# Design review: a minibinder against acylphosphatase

The target was acylphosphatase from Candidatus Micrarchaeota.

Target sequence: MVFAIHIQVFGAVQGVFFRANTQAMASKLNLVGWVTNKKDGSVEILAEGSRSSLEKLLEWCYHGPENAHVKELEFAWVEPKNNSKEFSVIR

Starting binder sequence: SEEEEEEEELSPEEFRRIRRELSRILFRVLRENGLSRREVGRVMVEVMALAGLDAGRATLREILRAAREVFREALRRRRAQ

The predicted pose of the binder on its target:
Amino acid sequence: MVFAIHIQVFGAVQGVFFRANTQAMASKLNLVGWVTNKKDGSVEILAEGSRSSLEKLLEWCYHGPENAHVKELEFAWVEPKNNSKEFSVIR
Amino acid sequence: SEEEEEEEELSPEEFRRIRRELSRILFRVLRENGLSRREVGRVMVEVMALAGLDAGRATLREILRAAREVFREALRRRRAQ
């Protein structure tokens, strides 16, 4: 069954390769969706796939790559759109 | 009970605000009590799900129960180290 999660990460999270590392993790977990930087300084993620893989991505997002400093994270399970074929970094 | 009890549900905005505050408290406690970065993430996901805080809505009673679970788990994880 396909699930979807929306994640928003706050802190010192831009300019530390958060997006590239999210894409690598998501691809390894066979997830599809996207990650982007928001103008408020946060990182926004939408991911779809198995529940267990999504939970692993979420776990990782609480700490991120080595130089990230995550202060706060918000997430919600959302309806899957089932219209993505890969995990993309969106500018 | 012979009478149905109506529980006041929090508005979506109130629920999101309280969830954010409880999440911030738990996250800080876990980081400050010696859990590895990976363990902090895992515990956050587990506790938020057990407390029902990954859902969309809750009553005040449900939120108070969730806060108790958040603190209980934070203490358990501190001792398990």

All structures and outcomes described here were computed, and none was confirmed by experiment.

## 1. Arginine 37 to glycine

Arg37, in the binder's second helix, lay against the target's His63 and hydrogen-bonded to the backbone of His63, Gly64 and Pro65. Predicted affinity was essentially unchanged by the mutation, and the starting design remained the current lead. Gly37 only grazed His63, suggesting that those hydrogen bonds added little net benefit.

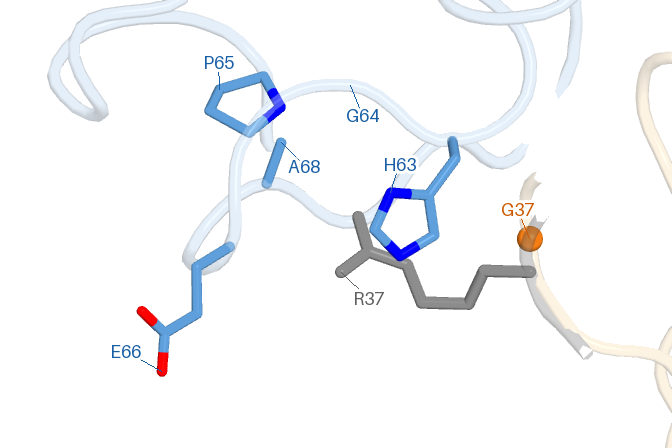
Arginine 37 to glycine, with the old side chain in gray, the new residue in orange and target residues including His63, Gly64 and Pro65 in blue. Only one of the repeated predictions is pictured each time, with dashes for its possible hydrogen bonds; the description keeps to bonds found in a majority of the models.

## 2. Arginine 31 to isoleucine

From the binder's first helix, Arg31 donated a hydrogen bond to the backbone of target Val70. This design brought a predicted loss and was set aside. Ile31 made no lasting contact, and binder Arg20, Arg37 and Asp54 also lost interactions. A long hydrogen-bond donor probably helped anchor the helix to the target strand.

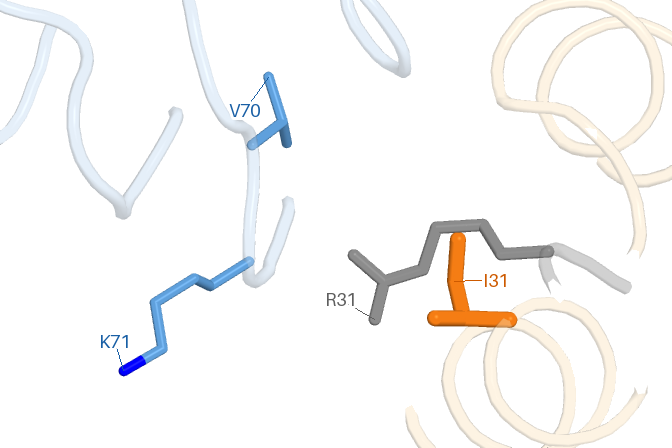
Arginine 31 to isoleucine, shown with target Val70 and Lys71.

## 3. Phenylalanine 27 to glutamine

Phe27, also in the binder's first helix, rested against the target's Tyr62, Val70 and Lys71. Predicted affinity fell sharply, so the current lead stayed. The design had no reliable modelled placement on the target. A polar amide was probably a poor substitute for a nonpolar ring at this largely hydrophobic patch.

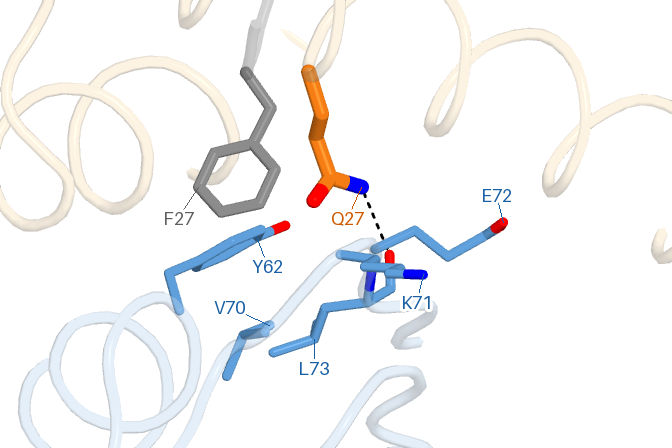
Phenylalanine 27 to glutamine, with nearby target residues including Tyr62, Val70 and Lys71.

## 4. Glycine 41 to valine

Gly41, in the binder's second helix, only brushed Glu59 and Tyr62 on the target helix. The mutation caused a large predicted loss and was dropped. The binding arrangement became uncertain, but a plausible explanation is that the helices approached too closely here to admit a branched side chain.

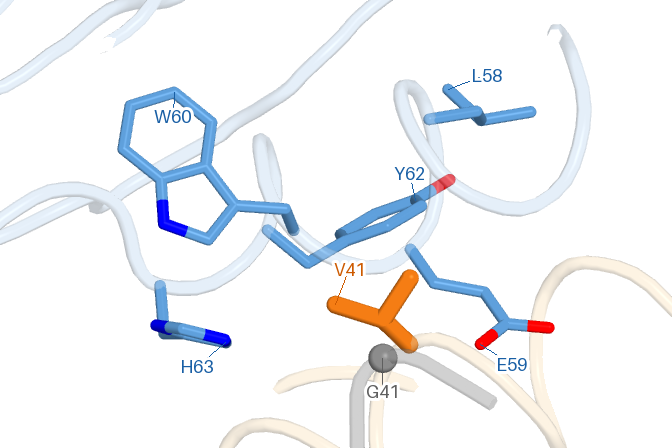
Glycine 41 to valine, overlaid on the earlier design's pose near target Leu58, Glu59, Tyr62 and His63.

## 5. Phenylalanine 27 to tryptophan

This mutation enlarged the binder ring that touched target Tyr62, Val70 and Lys71. Predicted affinity fell, and the design was not kept. Trp27 retained only Val70, while binder Arg24 lost its contact with target Glu72 and Arg31 its hydrogen bond to Val70. The indole may have been too bulky to let the helix settle.

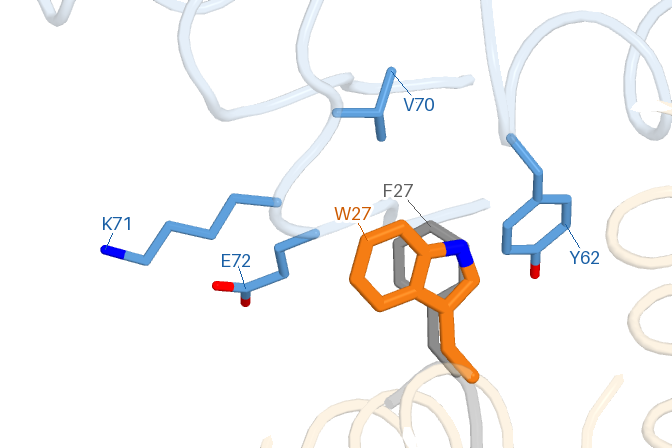
Phenylalanine 27 to tryptophan, shown with target Tyr62, Val70, Lys71 and Glu72.

## 6. Glycine 41 to serine

A small polar side chain was added where binder Gly41 skimmed target Glu59 and Tyr62. The result was a predicted loss, milder than with valine, and the current lead held. Again the complex could not be modelled with confidence. Both results were consistent with a tight gap, with the penalty growing with side-chain size.

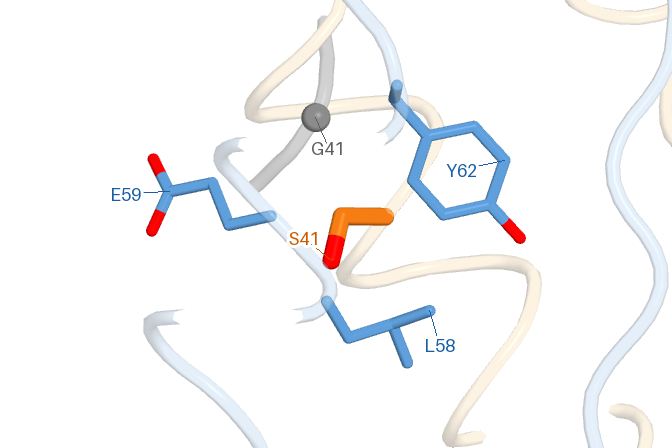
Glycine 41 to serine, beside target Leu58, Glu59 and Tyr62.

## 7. Methionine 44 to isoleucine

Met44 reached from the binder's second helix to the target's Tyr62. Predicted affinity dropped steeply, and the mutation was discarded. No dependable binding geometry emerged. Since isoleucine is also hydrophobic, the difference probably lay in shape: methionine's flexible, unbranched chain can fit closely against an aromatic ring.

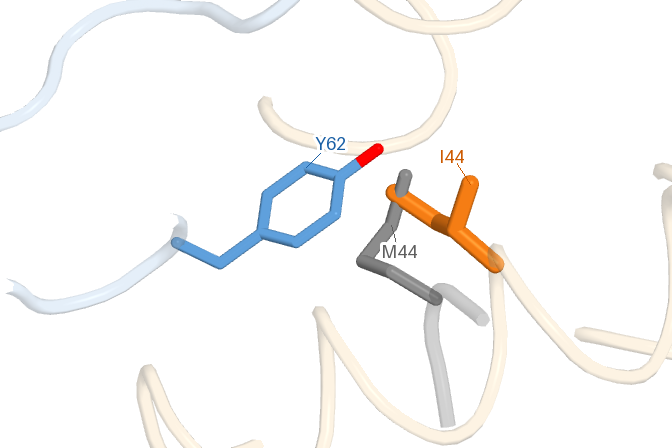
Methionine 44 to isoleucine, next to target Tyr62.

## 8. Aspartate 54 to phenylalanine

Asp54, in a binder loop, formed a salt bridge with target Arg51 and lay against Phe75 and Trp77. A predicted loss followed, leaving the current lead in place. Phe54 touched only Phe75. Despite the aromatic neighbors, a ring apparently could not make up for the lost charge pairing and Trp77 contact.

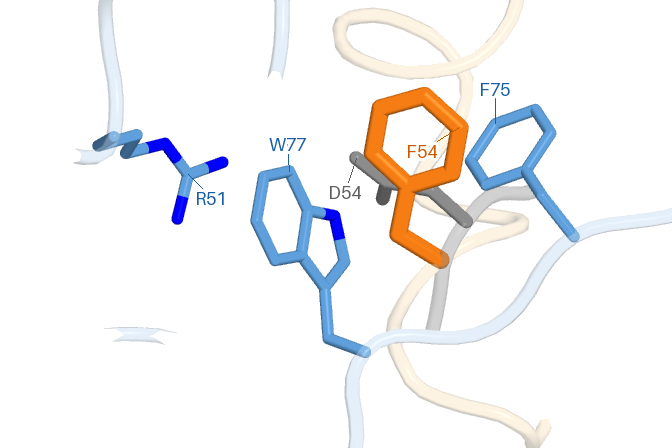
Aspartate 54 to phenylalanine, among target Arg51, Phe75 and Trp77.

## 9. Arginine 24 to valine

In the binder's first helix, Arg24 leaned against target Glu72. The design fell below the current lead in predicted affinity and was rejected. Val24 still touched Glu72, so the contacts did not explain the loss. Removing positive charge near an acidic strand, or valine's weaker helix preference, may have contributed.

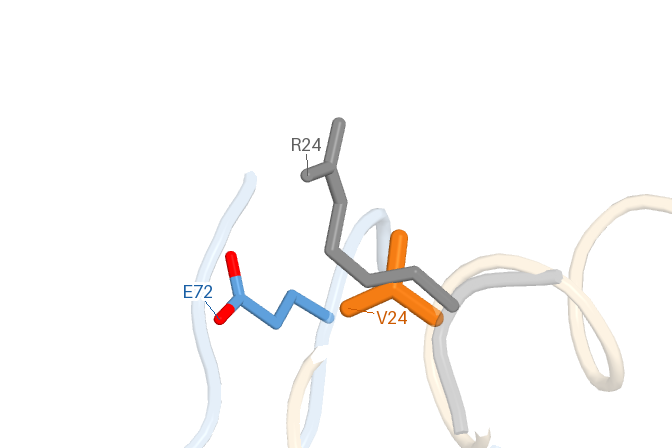
Arginine 24 to valine, beside target Glu72.

## 10. Phenylalanine 27 to serine

Here a small hydroxyl-bearing side chain replaced the binder ring that met target Tyr62, Val70 and Lys71. The predicted loss was large, and the mutation went no further. As with glutamine, the binder's placement was unreliable, reinforcing the inference that this position needed nonpolar surface.

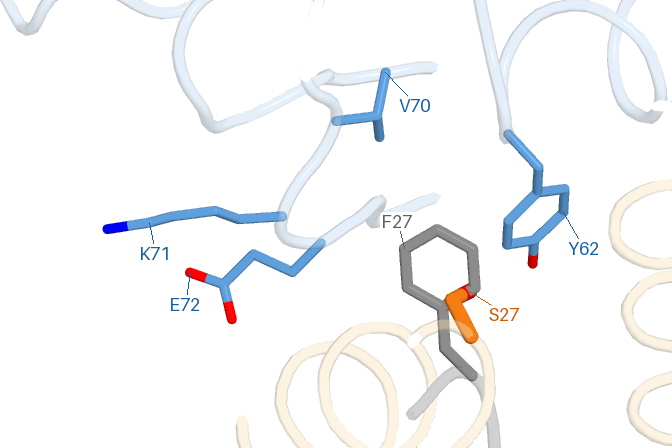
Phenylalanine 27 to serine, shown with target Tyr62, Val70, Lys71 and Glu72.

## 11. Methionine 44 to leucine

Binder Met44, which contacted target Tyr62, was exchanged for a hydrophobic residue well suited to helices. Predicted affinity fell far below that of the current lead, which was retained. No trustworthy complex was obtained. With both branched replacements faring so poorly, methionine's reach and flexibility seemed to matter beyond hydrophobicity alone.

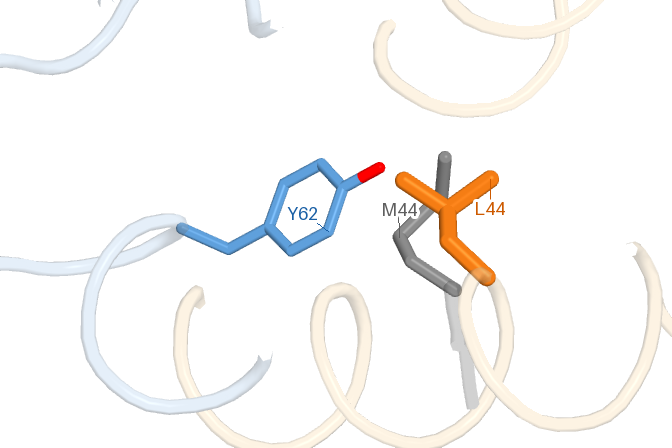
Methionine 44 to leucine, next to target Tyr62.

## 12. Valine 45 to alanine

Val45, in the binder's second helix, nestled among the target's Glu55, Leu58, Glu59 and Tyr62. Trimming it produced a large predicted loss, and the design was abandoned. Its orientation on the target was uncertain. Alanine probably left too little bulk to fill the space between the helices.

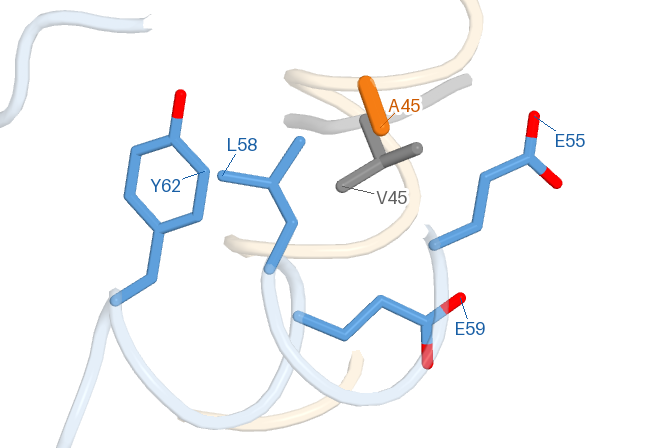
Valine 45 to alanine, overlaid on the earlier design's pose with target Glu55, Leu58, Glu59 and Tyr62.

## 13. Phenylalanine 27 to isoleucine

This mutation put an aliphatic side chain in place of the binder ring touching target Tyr62, Val70 and Lys71. Predicted affinity rose, and the design became the current lead. Ile27 touched only Tyr62, but binder Arg19 now met target Phe75, and Arg20 met Phe10. The gain came even though binder Glu21 approached the like-charged target Glu72 and Arg37 lost its hydrogen bond to the His63 backbone. A compact hydrophobic residue may have let the first helix seat better, supplying the nonpolar surface that glutamine and serine lacked without tryptophan's bulk.

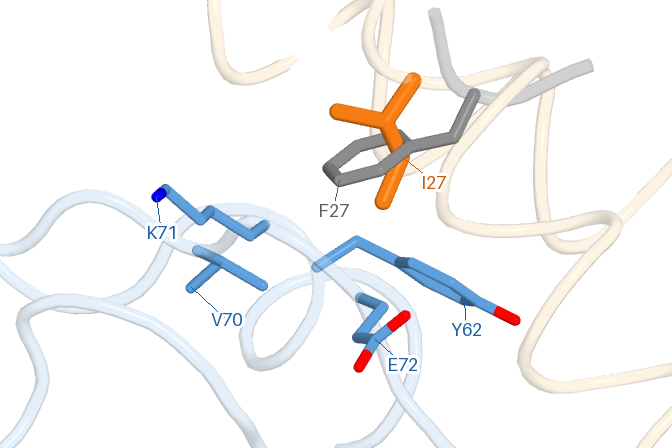
Phenylalanine 27 to isoleucine, shown with target Tyr62, Val70, Lys71 and Glu72.

## 14. Arginine 20 to leucine

In the current lead, first-helix Arg20 touched the target's Phe10, Glu72 and Glu74, forming a salt bridge with Glu72. Predicted affinity held about level, and the mutation was not adopted. Leu20 kept those neighbors and added Leu73, while binder Arg16 gained a hydrogen bond to target Gln8 and Arg24 reached Lys71. These additions may have offset the missing salt bridge.

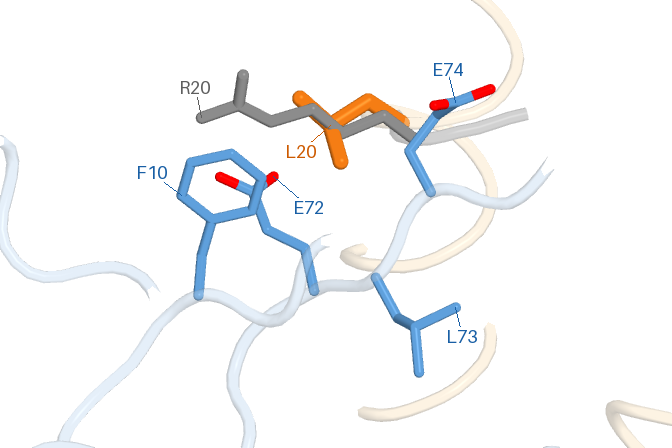
Arginine 20 to leucine, among target Phe10, Glu72, Leu73 and Glu74.

## 15. Phenylalanine 15 to glutamine

Phe15, in the binder's first helix, had no persistent contact with the target. The mutation gave a large predicted gain, and this design, which also carried Ile27, became the current lead. Gln15 did not engage the target either, so direct contacts offered no explanation. A polar, helix-friendly residue may have favored a binder conformation better suited to the interface.

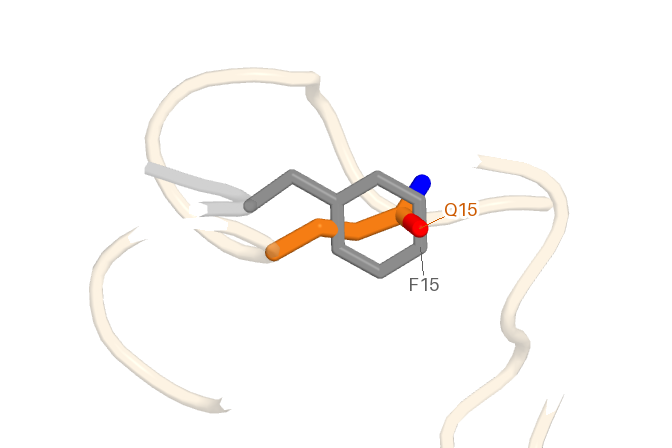
Phenylalanine 15 to glutamine, with no target residue close enough to be drawn.

## 16. Alanine 49 to arginine

Ala49, in the binder's second helix, made no consistent contact with the target. Predicted affinity rose, and the mutation joined Gln15 and Ile27 in the current lead. Arg49 formed a salt bridge with target Glu55. Its long, positively charged side chain probably helped by reaching a carboxylate that alanine could not.

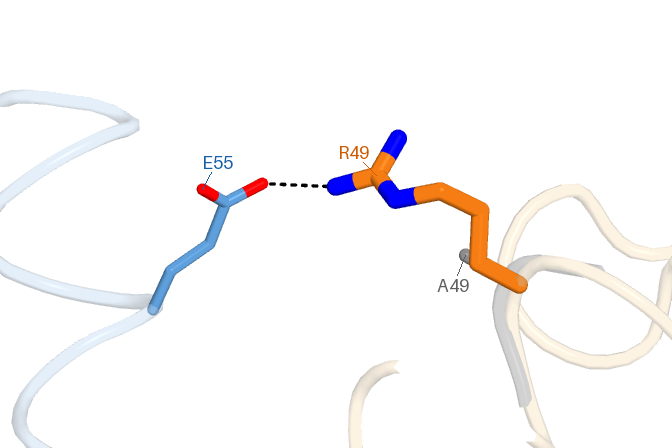
Alanine 49 to arginine, beside target Glu55.

## 17. Methionine 48 to phenylalanine

Met48, in the binder's second helix, rested on target Phe75. This design suffered a large predicted loss and was not kept. Phe48 still touched Phe75, but binder Arg19 lost its salt bridge with target Glu74, and Arg31 lost its hydrogen bond and packing with His69. The rigid ring may have shifted the binder enough to loosen the first helix's contacts.

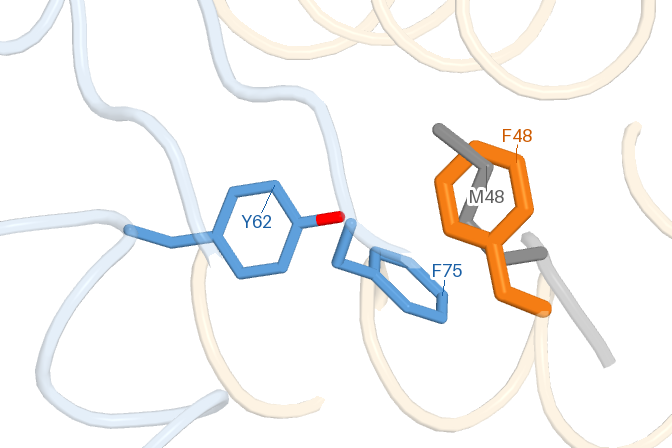
Methionine 48 to phenylalanine, shown with target Tyr62 and Phe75.

## The final design

Design 16 was the best overall, with a confidently modelled interface and a large predicted gain over the start. It combined phenylalanine 27 to isoleucine, phenylalanine 15 to glutamine and alanine 49 to arginine.

Final binder sequence: SEEEEEEEELSPEEQRRIRRELSRILIRVLRENGLSRREVGRVMVEVMRLAGLDAGRATLREILRAAREVFREALRRRRAQ

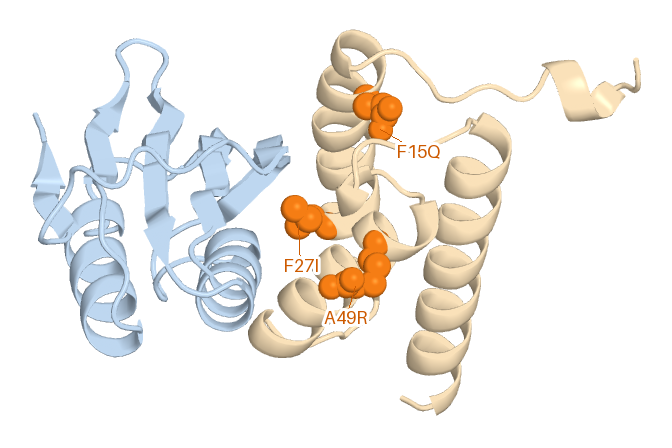
The final complex, with the target in pale blue, the binder in pale orange and the side chains that differed from the start as orange spheres.

## What the predictions favored

The predictions favored closely fitted nonpolar residues around the target's Tyr62 and Phe75. On the binder, that meant a compact hydrophobic Ile27, flexible methionines at 44 and 48, and Val45 against the target helix, with Gly41 leaving room for close approach.

Around this core, they favored complementary polar groups: binder Arg49 with target Glu55, Asp54 with Arg51, Arg31 with His69 and the Val70 backbone, and Arg24 beside Glu72. Binder positions 20 and 37 each tolerated the one replacement tried. Away from the target, glutamine was strongly preferred to phenylalanine at binder position 15.

The binder changes to avoid, according to the predictions, were polar or oversized residues at 27, added bulk at 41, branching at 44, a smaller residue at 45, an aromatic ring at 48, and hydrophobic replacements for the charges at 24, 31 and 54.